# Substitutions in a minibinder against bacterial gluconokinase

The target is gluconokinase from bacteria.

Target sequence: MGFLVMGVSGSGKTSLGVALAYKLGWEFLDADDFHPPENIGKMADGIPLDDSDRAPWLASLHDQLLTSLKADRHPVLACSALKESYRAQLLDKIDGIAVIYLKGSYDLILSRISAREGHYMKSDMLKSQFDILEEPQSAFEVDVSKSLDEMVESILQTYAV

Starting binder sequence: MLDKDKIFKELEELFEERWKRVIEVNPSLKKKYERRKKIIEELKKDEDYDFRVIYIIELLIDL

Folding the sequences together gives this model.
């Protein structure tokens, strides 16, 4: 069994993923570590990735999930996975990965990012992610206003892990 | 229940590993790394930090 922890930038995917994997003694994976150098270069230059850029990245993540499950490991993958087509490719012919969706309003997530000194993410970028977000229908929704302890506990209770 | 100091440390290690790769691909980003590292070090000085600091570190990991 494993988890896909998804949501927009600033929703807490990496934090929840790390906390959940630590609590369970499971494998933590961050999708952004799987980009080829070409994608890192585009992202560093502020150039948006297109679907041809994403295809090899999504294929690598899918292969990693299969490898982990075949090795009797339990992957917790943090990935934005904002479109249904991305989730479908990530989970193609895979059983035993549950989708966790970090759900919060644009204003709540923006206020969280803006509440500390120094603006770390442009509001334009967050808005564009909400514009492309296709909310999953089969996910366990986790409210981003909850504490990490509450989020982890609700996942543990729901999936009996 | 969660050990926030352990989670902070895991995120800090992820930051260092990620940005090492980023700088290898694009050395011009070394200055951005140094600014973000400084912010993380300032966050570490607050002995009463809560889990909201952990979300700030996550944002600093991202390109």
């Amino acid at each position: 069994m494993g988890f896909l922890v998804m949501g927009v930038s600033g929703s807490g995917k990496t934090s929840l993923g790390v906390a959940l994997a630590y609590k369970l003694g499971w494998e933590f994976l961050d999708a952004d570590d799987f980009h080829p150098p070409e994608n890192i270069g585009k992202m560093a230059d502020g150039i948006p990735l297109d679907d041809s850029d994403r295809a090899p990245w999504l294929a690598s993540l899918h292969d990693q999930l299969l490898t982990s499950l075949k090795a009797d490991r339990h992957p917790v993958l943090a990935c934005s996975a904002l479109k249904e087509s991305y989730r479908a490719q990530l989970l193609d012919k895979i059983d035993g990965i549950a989708v966790i969706y970090l759900k919060g309003s644009y204003d709540l997530i923006l206020s969280r990012i803006s509440a500390r000194e120094g603006h770390y993410m442009k509001s334009d970028m967050l808005k564009s992610q909400f514009d492309i977000l296709e909310e999953p229908q089969s996910a366990f929704e986790v409210d981003v206003s909850k504490s990490l302890d509450e989020m982890v506990e609700s996942i543990l209770q729901t999936y009996a892990v | 229940m969660l050990d926030k100091d352990k989670i902070f440390k895991e995120l800090e290690e992820l930051f260092e590993e990620r940005w090492k790769r980023v700088i290898e691909v694009n050395p011009s980003l070394k200055k951005k790394y140094e600014r973000r590292k400084k912010i993380i070090e300032e966050l570490k000085k607050d002995e009463d930090y809560d889990f909201r600091v952990i979300y700030i570190i996550e944002l600093l990991i991202d390109l």

All structures and binding effects described here come from computation, not experiment.

## The binder's C-terminal half and its surroundings

Round 1 substitutes Y to L at position 55, a binder loop residue lying against the target's G12, S15 and R112. The change is predicted to be tolerated. Leucine keeps G12 and R112 but loses S15, and binder R18 gains a salt bridge to target D32. The aromatic ring appears dispensable here, though the starting design remains the incumbent.

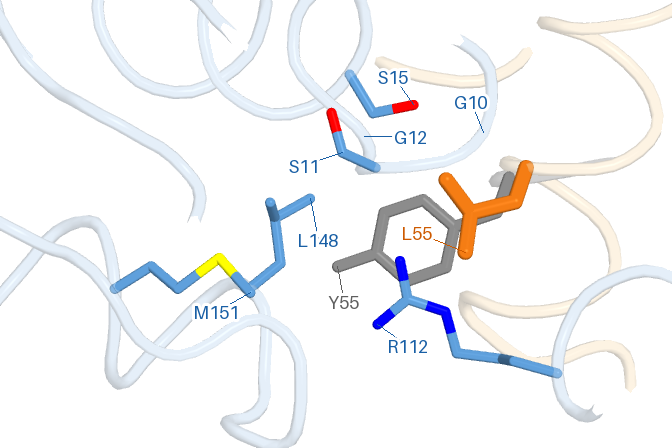
Y to L at position 55 near target G12, S15 and R112, with the old side chain gray, the new one orange and target residues blue. The close-ups each come from a single predicted structure, whose polar contacts are dashed; a bond that most other predictions lack is treated as absent in the text.

Round 2 combines L to I at position 11, L to F at 14, I to V at 56 and E to R at 58. Binder L11 and L14, in helix 1, only graze the target. In helix 3, I56 touches target Y120, while E58 hydrogen-bonds to the backbone of target K13, T14 and S15. Predicted affinity falls sharply, and no reliable binding arrangement emerges. These backbone groups belong to the kinase's phosphate-binding loop, which suits an anion, so the charge reversal at 58 is the leading suspect among the four.

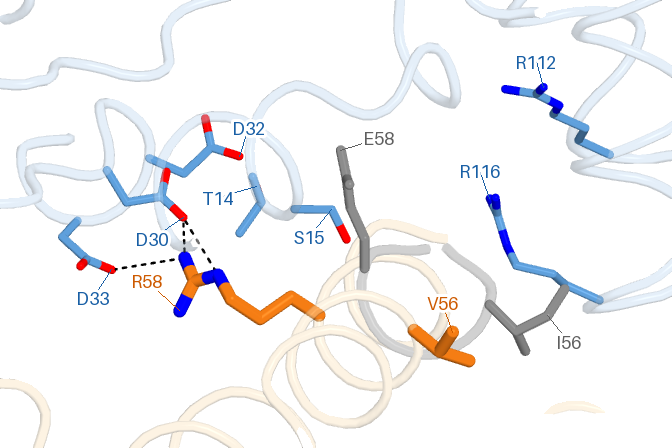
E to R at position 58 and I to V at 56, with target T14, S15, D30 and R112.

Round 3 changes L to F at position 63, the binder's last residue, which rests on target M43. Predicted affinity holds steady, and the incumbent stays. The ring reaches target I40 as well as M43, but binder I39 and I56 lose target Y120, so gains and losses may cancel.

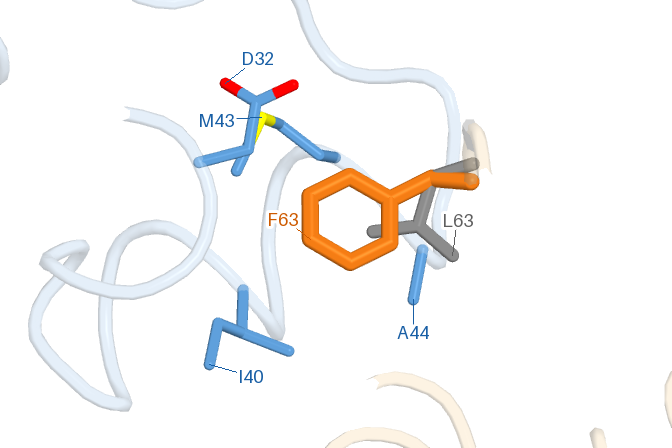
L to F at position 63, with target I40 and M43.

Round 4 makes one substitution, E to Y at position 58, replacing the carboxylate that sits against target G12 through S15. This is predicted to be severely damaging, and the binder can no longer be placed with confidence. A bulky, neutral ring probably cannot satisfy the cluster of backbone NH groups as a carboxylate does.

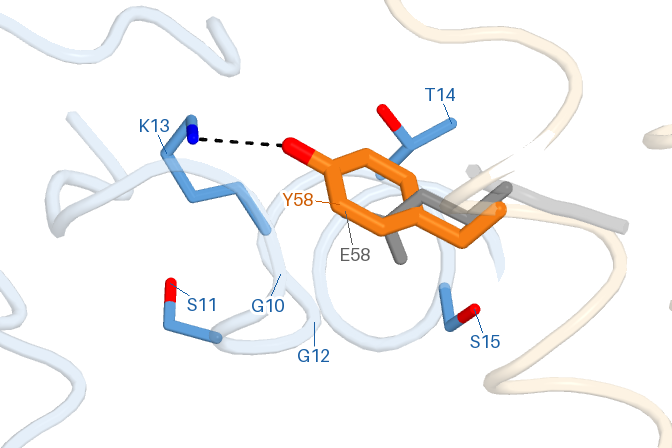
E to Y at position 58, with target residues G10 through S15.

## The two ends of the binder

Round 5 substitutes L to R at position 2. This N-terminal leucine contacts target A19, L148, D149 and V152, and makes a backbone hydrogen bond to D149. The variant is far inferior by the score. Arginine finds no stable partner, the binder shifts, and its L60 leaves target Y120. The largely nonpolar patch seems to need a hydrophobic anchor, despite the nearby aspartate.

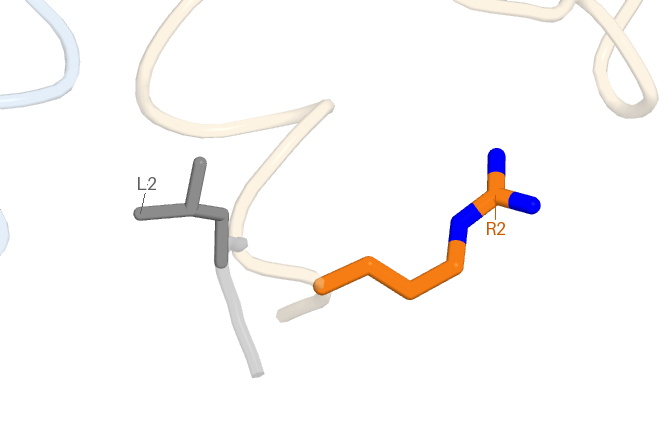
L to R at position 2, with the old binder laid onto the new pose and no target residue close enough to draw.

Round 6 brings together D to N at position 3, I to R at 56, E to R at 58 and L to Q at 63. Binder D3 has no regular partner; the others meet target Y120, the K13 to S15 backbone and M43, respectively. Predicted affinity drops steeply, leaving the placement uncertain. Loss of the acid at 58 could suffice, although two hydrophobic contact residues also become polar.

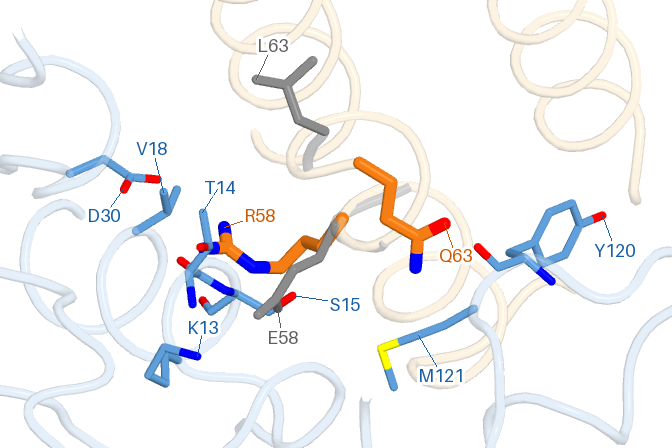
E to R at position 58 and L to Q at 63, overlaid on the earlier design's pose, with target K13, T14, S15 and Y120.

Round 7 changes L to A at position 2, L to M at 14, R to E at 18 and L to E at 63. Binder L2 occupies the patch around target V152, L14 lies loosely near F28, R18 forms salt bridges with D30 and D33, and L63 touches M43. The set is predicted to be highly damaging, with no dependable model of the complex. Shrinking the anchor and setting an acid against two aspartates are both plausible causes.

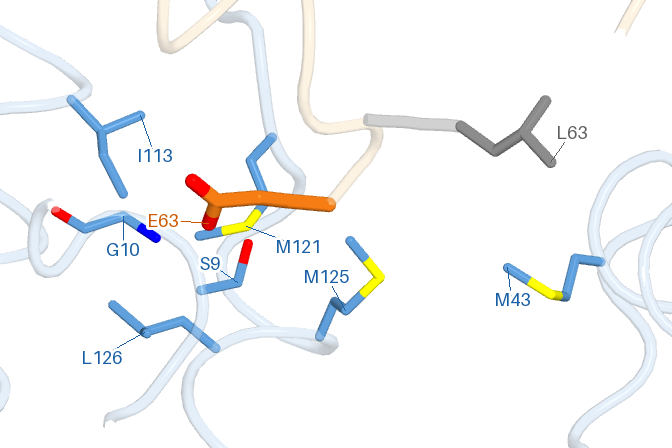
L to E at position 63, overlaid on the earlier design's pose, with target M43, I113 and M121.

Round 8 combines L to F at position 2, E to R at 10, I to V at 54 and L to P at 63. Besides the two terminal leucines, this affects binder E10, against target V18, and I54, which skims S15. The result is inferior by the score. F2 keeps A19, V152 and the D149 hydrogen bond, but trades L148 for Y22 and K23. R10 still meets V18, V54 remains marginal, and P63 only brushes M43. Altered packing at either end may be responsible.

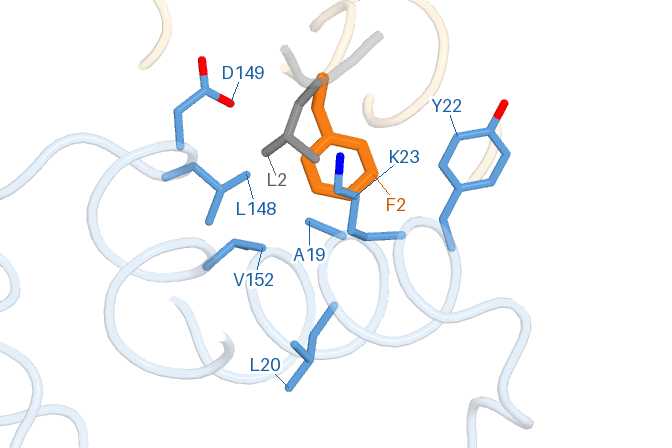
L to F at position 2, with target A19, Y22, K23, L148 and V152.

## Helix 2 and the contacts around it

Round 9 substitutes I to A at position 39, where binder helix 2 touches target Y120. The change is predicted to be advantageous, and this variant becomes the incumbent. Alanine makes no lasting target contact. Elsewhere, binder L2 gains target K23 and L11 gains S15 and V18, while F51 loses L148 and E58 loses one hydrogen bond to S15. Removing bulk may let the binder settle differently, but the contacts do not clearly explain the gain.

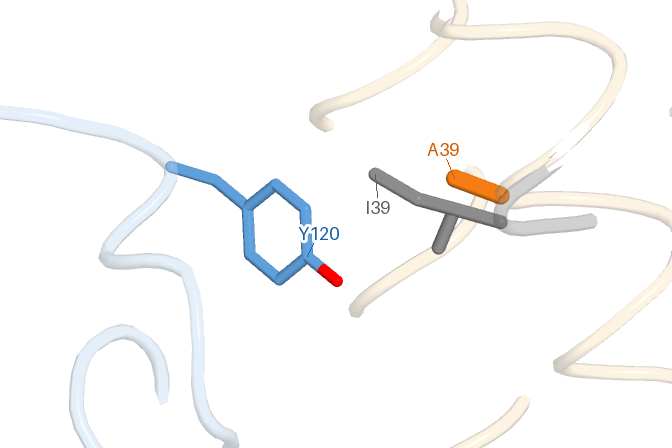
I to A at position 39, with target Y120.

## Helix 1 and the target's G12 loop

Round 10 changes L to I at position 2, E to Q at 10, R to Y at 18 and E to Y at 58. The original residues engage the target's V152 patch, V18, the D30 and D33 pair, and the G12 to T14 backbone, respectively. Predicted affinity falls a long way, and the docking becomes unreliable. Tyrosine at 58 was already damaging alone, and the salt bridges from 18 are also forfeited.

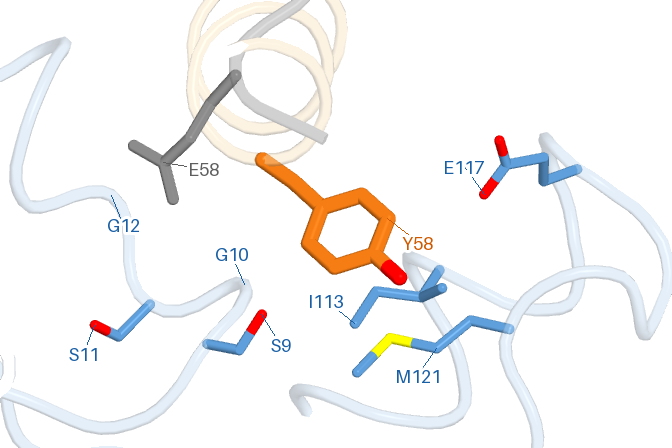
E to Y at position 58, with target S9, G10, S11 and G12.

Round 11 applies L to E at position 2, R to F at 21, V to I at 53 and I to V at 54. Binder L2 fills its nonpolar patch, and R21 hydrogen-bonds to the backbone of target D33 and H35. V53 has no consistent contact, and I54 touches target L148. By the score the variant is greatly inferior, and no trustworthy complex is obtained. Glutamate likely suits the patch poorly, especially beside target D149, and phenylalanine cannot supply arginine's hydrogen bonds.

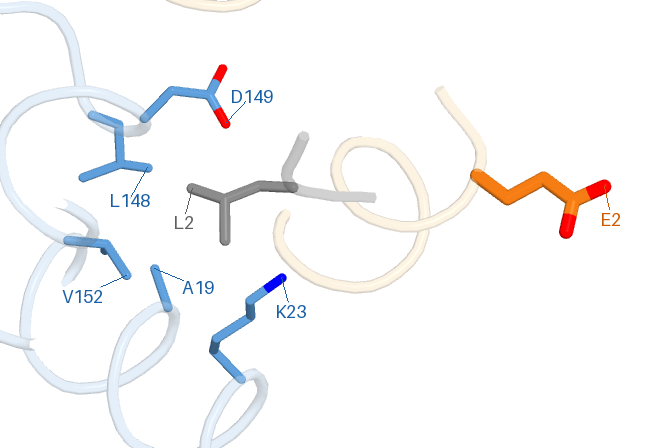
L to E at position 2, overlaid on the earlier design's pose, with target A19, L148, D149 and V152.

Round 12 combines K to A at position 4, L to N at 14, D to Q at 46 and E to K at 58. Binder K4 and D46 form salt bridges with target D149 and R116, L14 is peripheral, and E58 holds the loop backbone. The combination is predicted to be very damaging, with the binder's position unresolved. Another cation at 58 fits the earlier pattern, though both salt bridges are removed too.

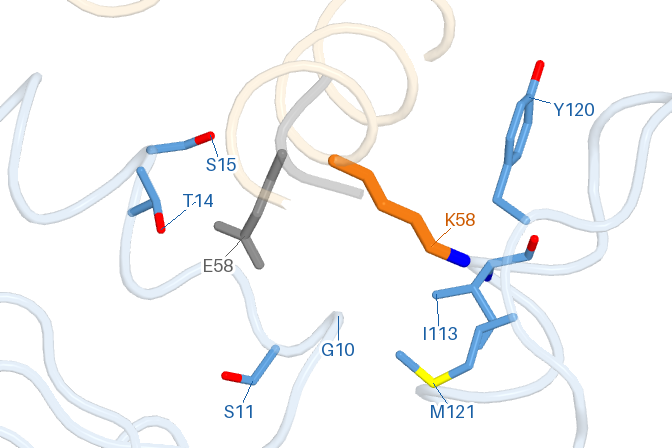
E to K at position 58, overlaid on the earlier design's pose, with target G10, S11, T14 and S15.

Round 13 substitutes L to M at position 29, I to E at 54, E to D at 58 and L to I at 63. These residues contact target A44, L148, the G12 to T14 backbone and M43, respectively. Predicted affinity rises, and all four substitutions join A39 in the new incumbent. M29 and I63 keep their partners, E54 forms a salt bridge with target R116, and D58 hydrogen-bonds to the K13 to S15 backbone and additionally to S15. Binder Y49, R52 and V53 also gain contacts with target R116, L148 and S147. A shorter acid and a new ion pair may both help, but neither is isolated.

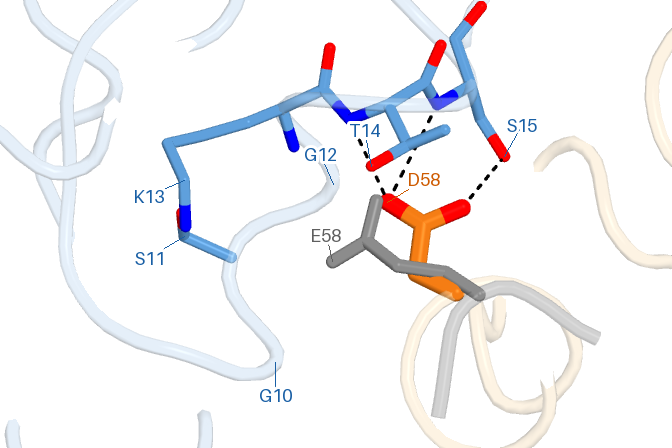
E to D at position 58, with target G12, K13, T14 and S15.

## The loop before helix 3 and the target's R116 region

Round 14 changes E to I at position 10, R to Q at 52, I to L at 56 and L to M at 60. Binder E10 touches target V18, R52 has a backbone hydrogen bond to L148 and a salt bridge to D149, and I56 and L60 lean on Y120. Predicted affinity falls. I10 adds target Y22, but Q52 moves to R112, L56 to R116 and M60 to E117. The new contacts apparently do not repay those given up at L148, D149 and Y120.

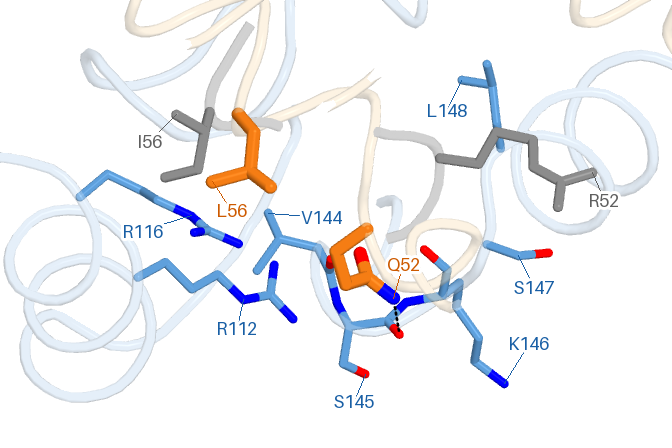
R to Q at position 52 and I to L at 56, with target R112, R116 and L148.

Round 15 combines L to V at position 2, V to S at 53, D to L at 58 and L to W at 60. Binder L2 sits in its patch, V53 meets target R112 and S147, D58 binds the loop backbone, and L60 touches Y120. The variant proves far inferior by the score. V2 retains only L148 and D149, S53 and W60 make glancing contacts, and L58 disengages. Both anchors are eroded, which probably accounts for much of the loss.

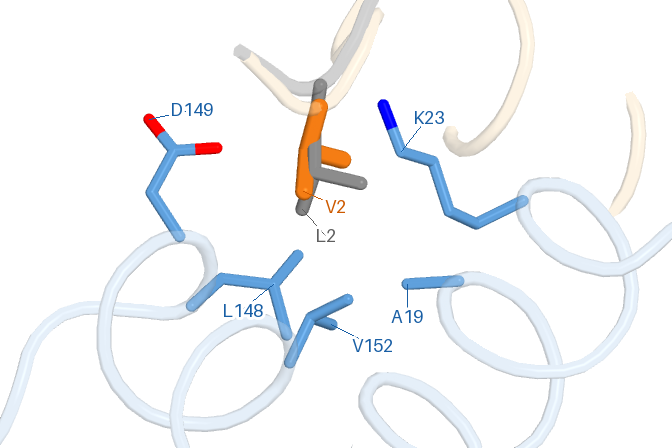
L to V at position 2, with target A19, K23, L148, D149 and V152.

Round 16 substitutes K to R at position 6, L to Y at 43, D to E at 46 and I to V at 56. Binder K6 contacts target Y22, L43 lies at the edge of R116 and Y120, D46 pairs with R116, and I56 rests on Y120. The set is predicted to be damaging. R6 keeps Y22, and Y43 and V56 now touch R116, but E46 loses the salt bridge. Binder Y49 also loses R116, and R52 its hydrogen bond to L148, suggesting that even modest changes can unsettle this loop.

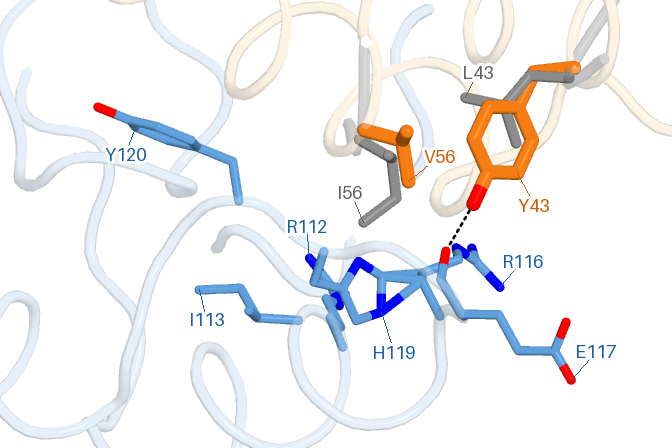
I to V at position 56 and L to Y at 43, with target R112, R116 and Y120.

Round 17 applies E to N at position 10, R to T at 52, Y to F at 55 and I to Q at 61. Binder E10 meets target V18, R52 holds L148 and D149, Y55 spans G12, S15, R112, L148 and M151, and I61 grazes T14. Predicted affinity declines sharply. N10 loosens, T52 makes a backbone hydrogen bond to R116, F55 shifts toward G10 and S11, and Q61 hydrogen-bonds to T14. As in round 14, replacing R52 accompanies a retreat from target L148, a possible shared cause.

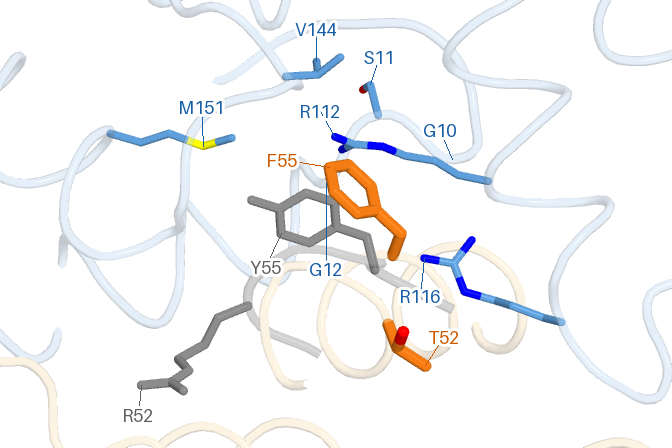
Y to F at position 55 and R to T at 52, with target G10, S11, G12, R112 and R116.

## The start of helix 2

Round 18 changes S to K at position 28, a binder residue with no persistent target contact. The substitution is predicted to be tolerated, and the incumbent is retained. Lysine forms a salt bridge with target D45, but such a pair at the rim may gain little over remaining solvated.

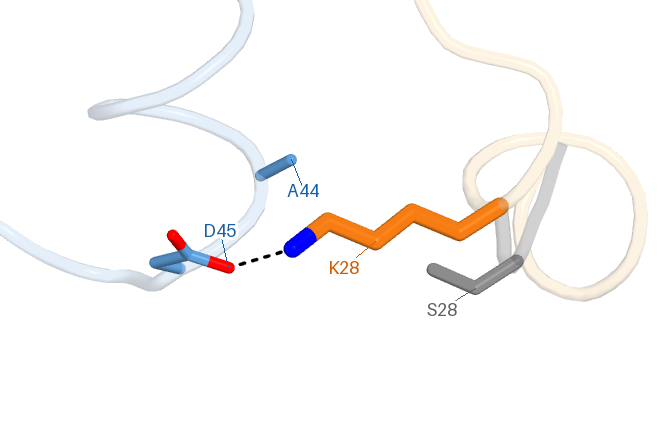
S to K at position 28, with target A44 and D45.

## The complete interface

The best design is that of round 13, carrying M29, A39, E54, D58 and I63. It is far superior to the start by the score, and its interface is predicted with confidence.

Final binder sequence: MLDKDKIFKELEELFEERWKRVIEVNPSMKKKYERRKKAIEELKKDEDYDFRVEYIIDLLIDI

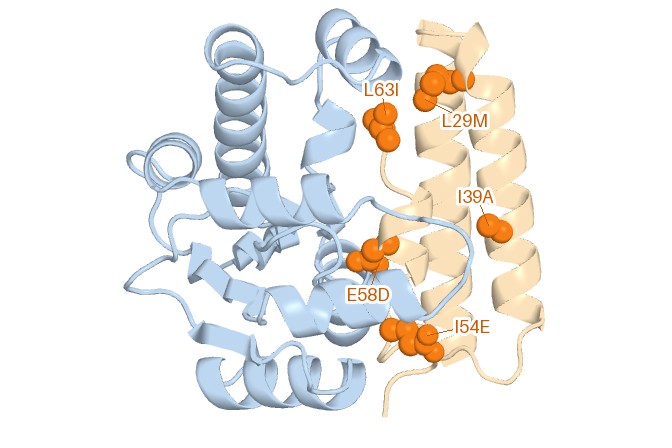
The whole final complex, with the target pale blue, the binder pale orange and side chains that differ from the start as orange spheres.

The predictions favor two anchors, each supported by a single substitution: an acid at binder position 58 against the target's K13 to S15 backbone, and leucine at position 2 in the patch around target A19, L148 and V152. They also favor the small alanine at 39.

Less directly, they support binder R18 and R21 facing the target's D30 to H35 region, R52 beside L148 and D149, and acids at 46 and 54 near R116. Hydrophobic residues appear to suit positions 56 and 60, against target Y120, and 63, against M43. The changes to avoid, on these predictions, are a nonacidic residue at 58, a charge at 2, and probably any that trade the Y120 or L148 contacts for new ones elsewhere.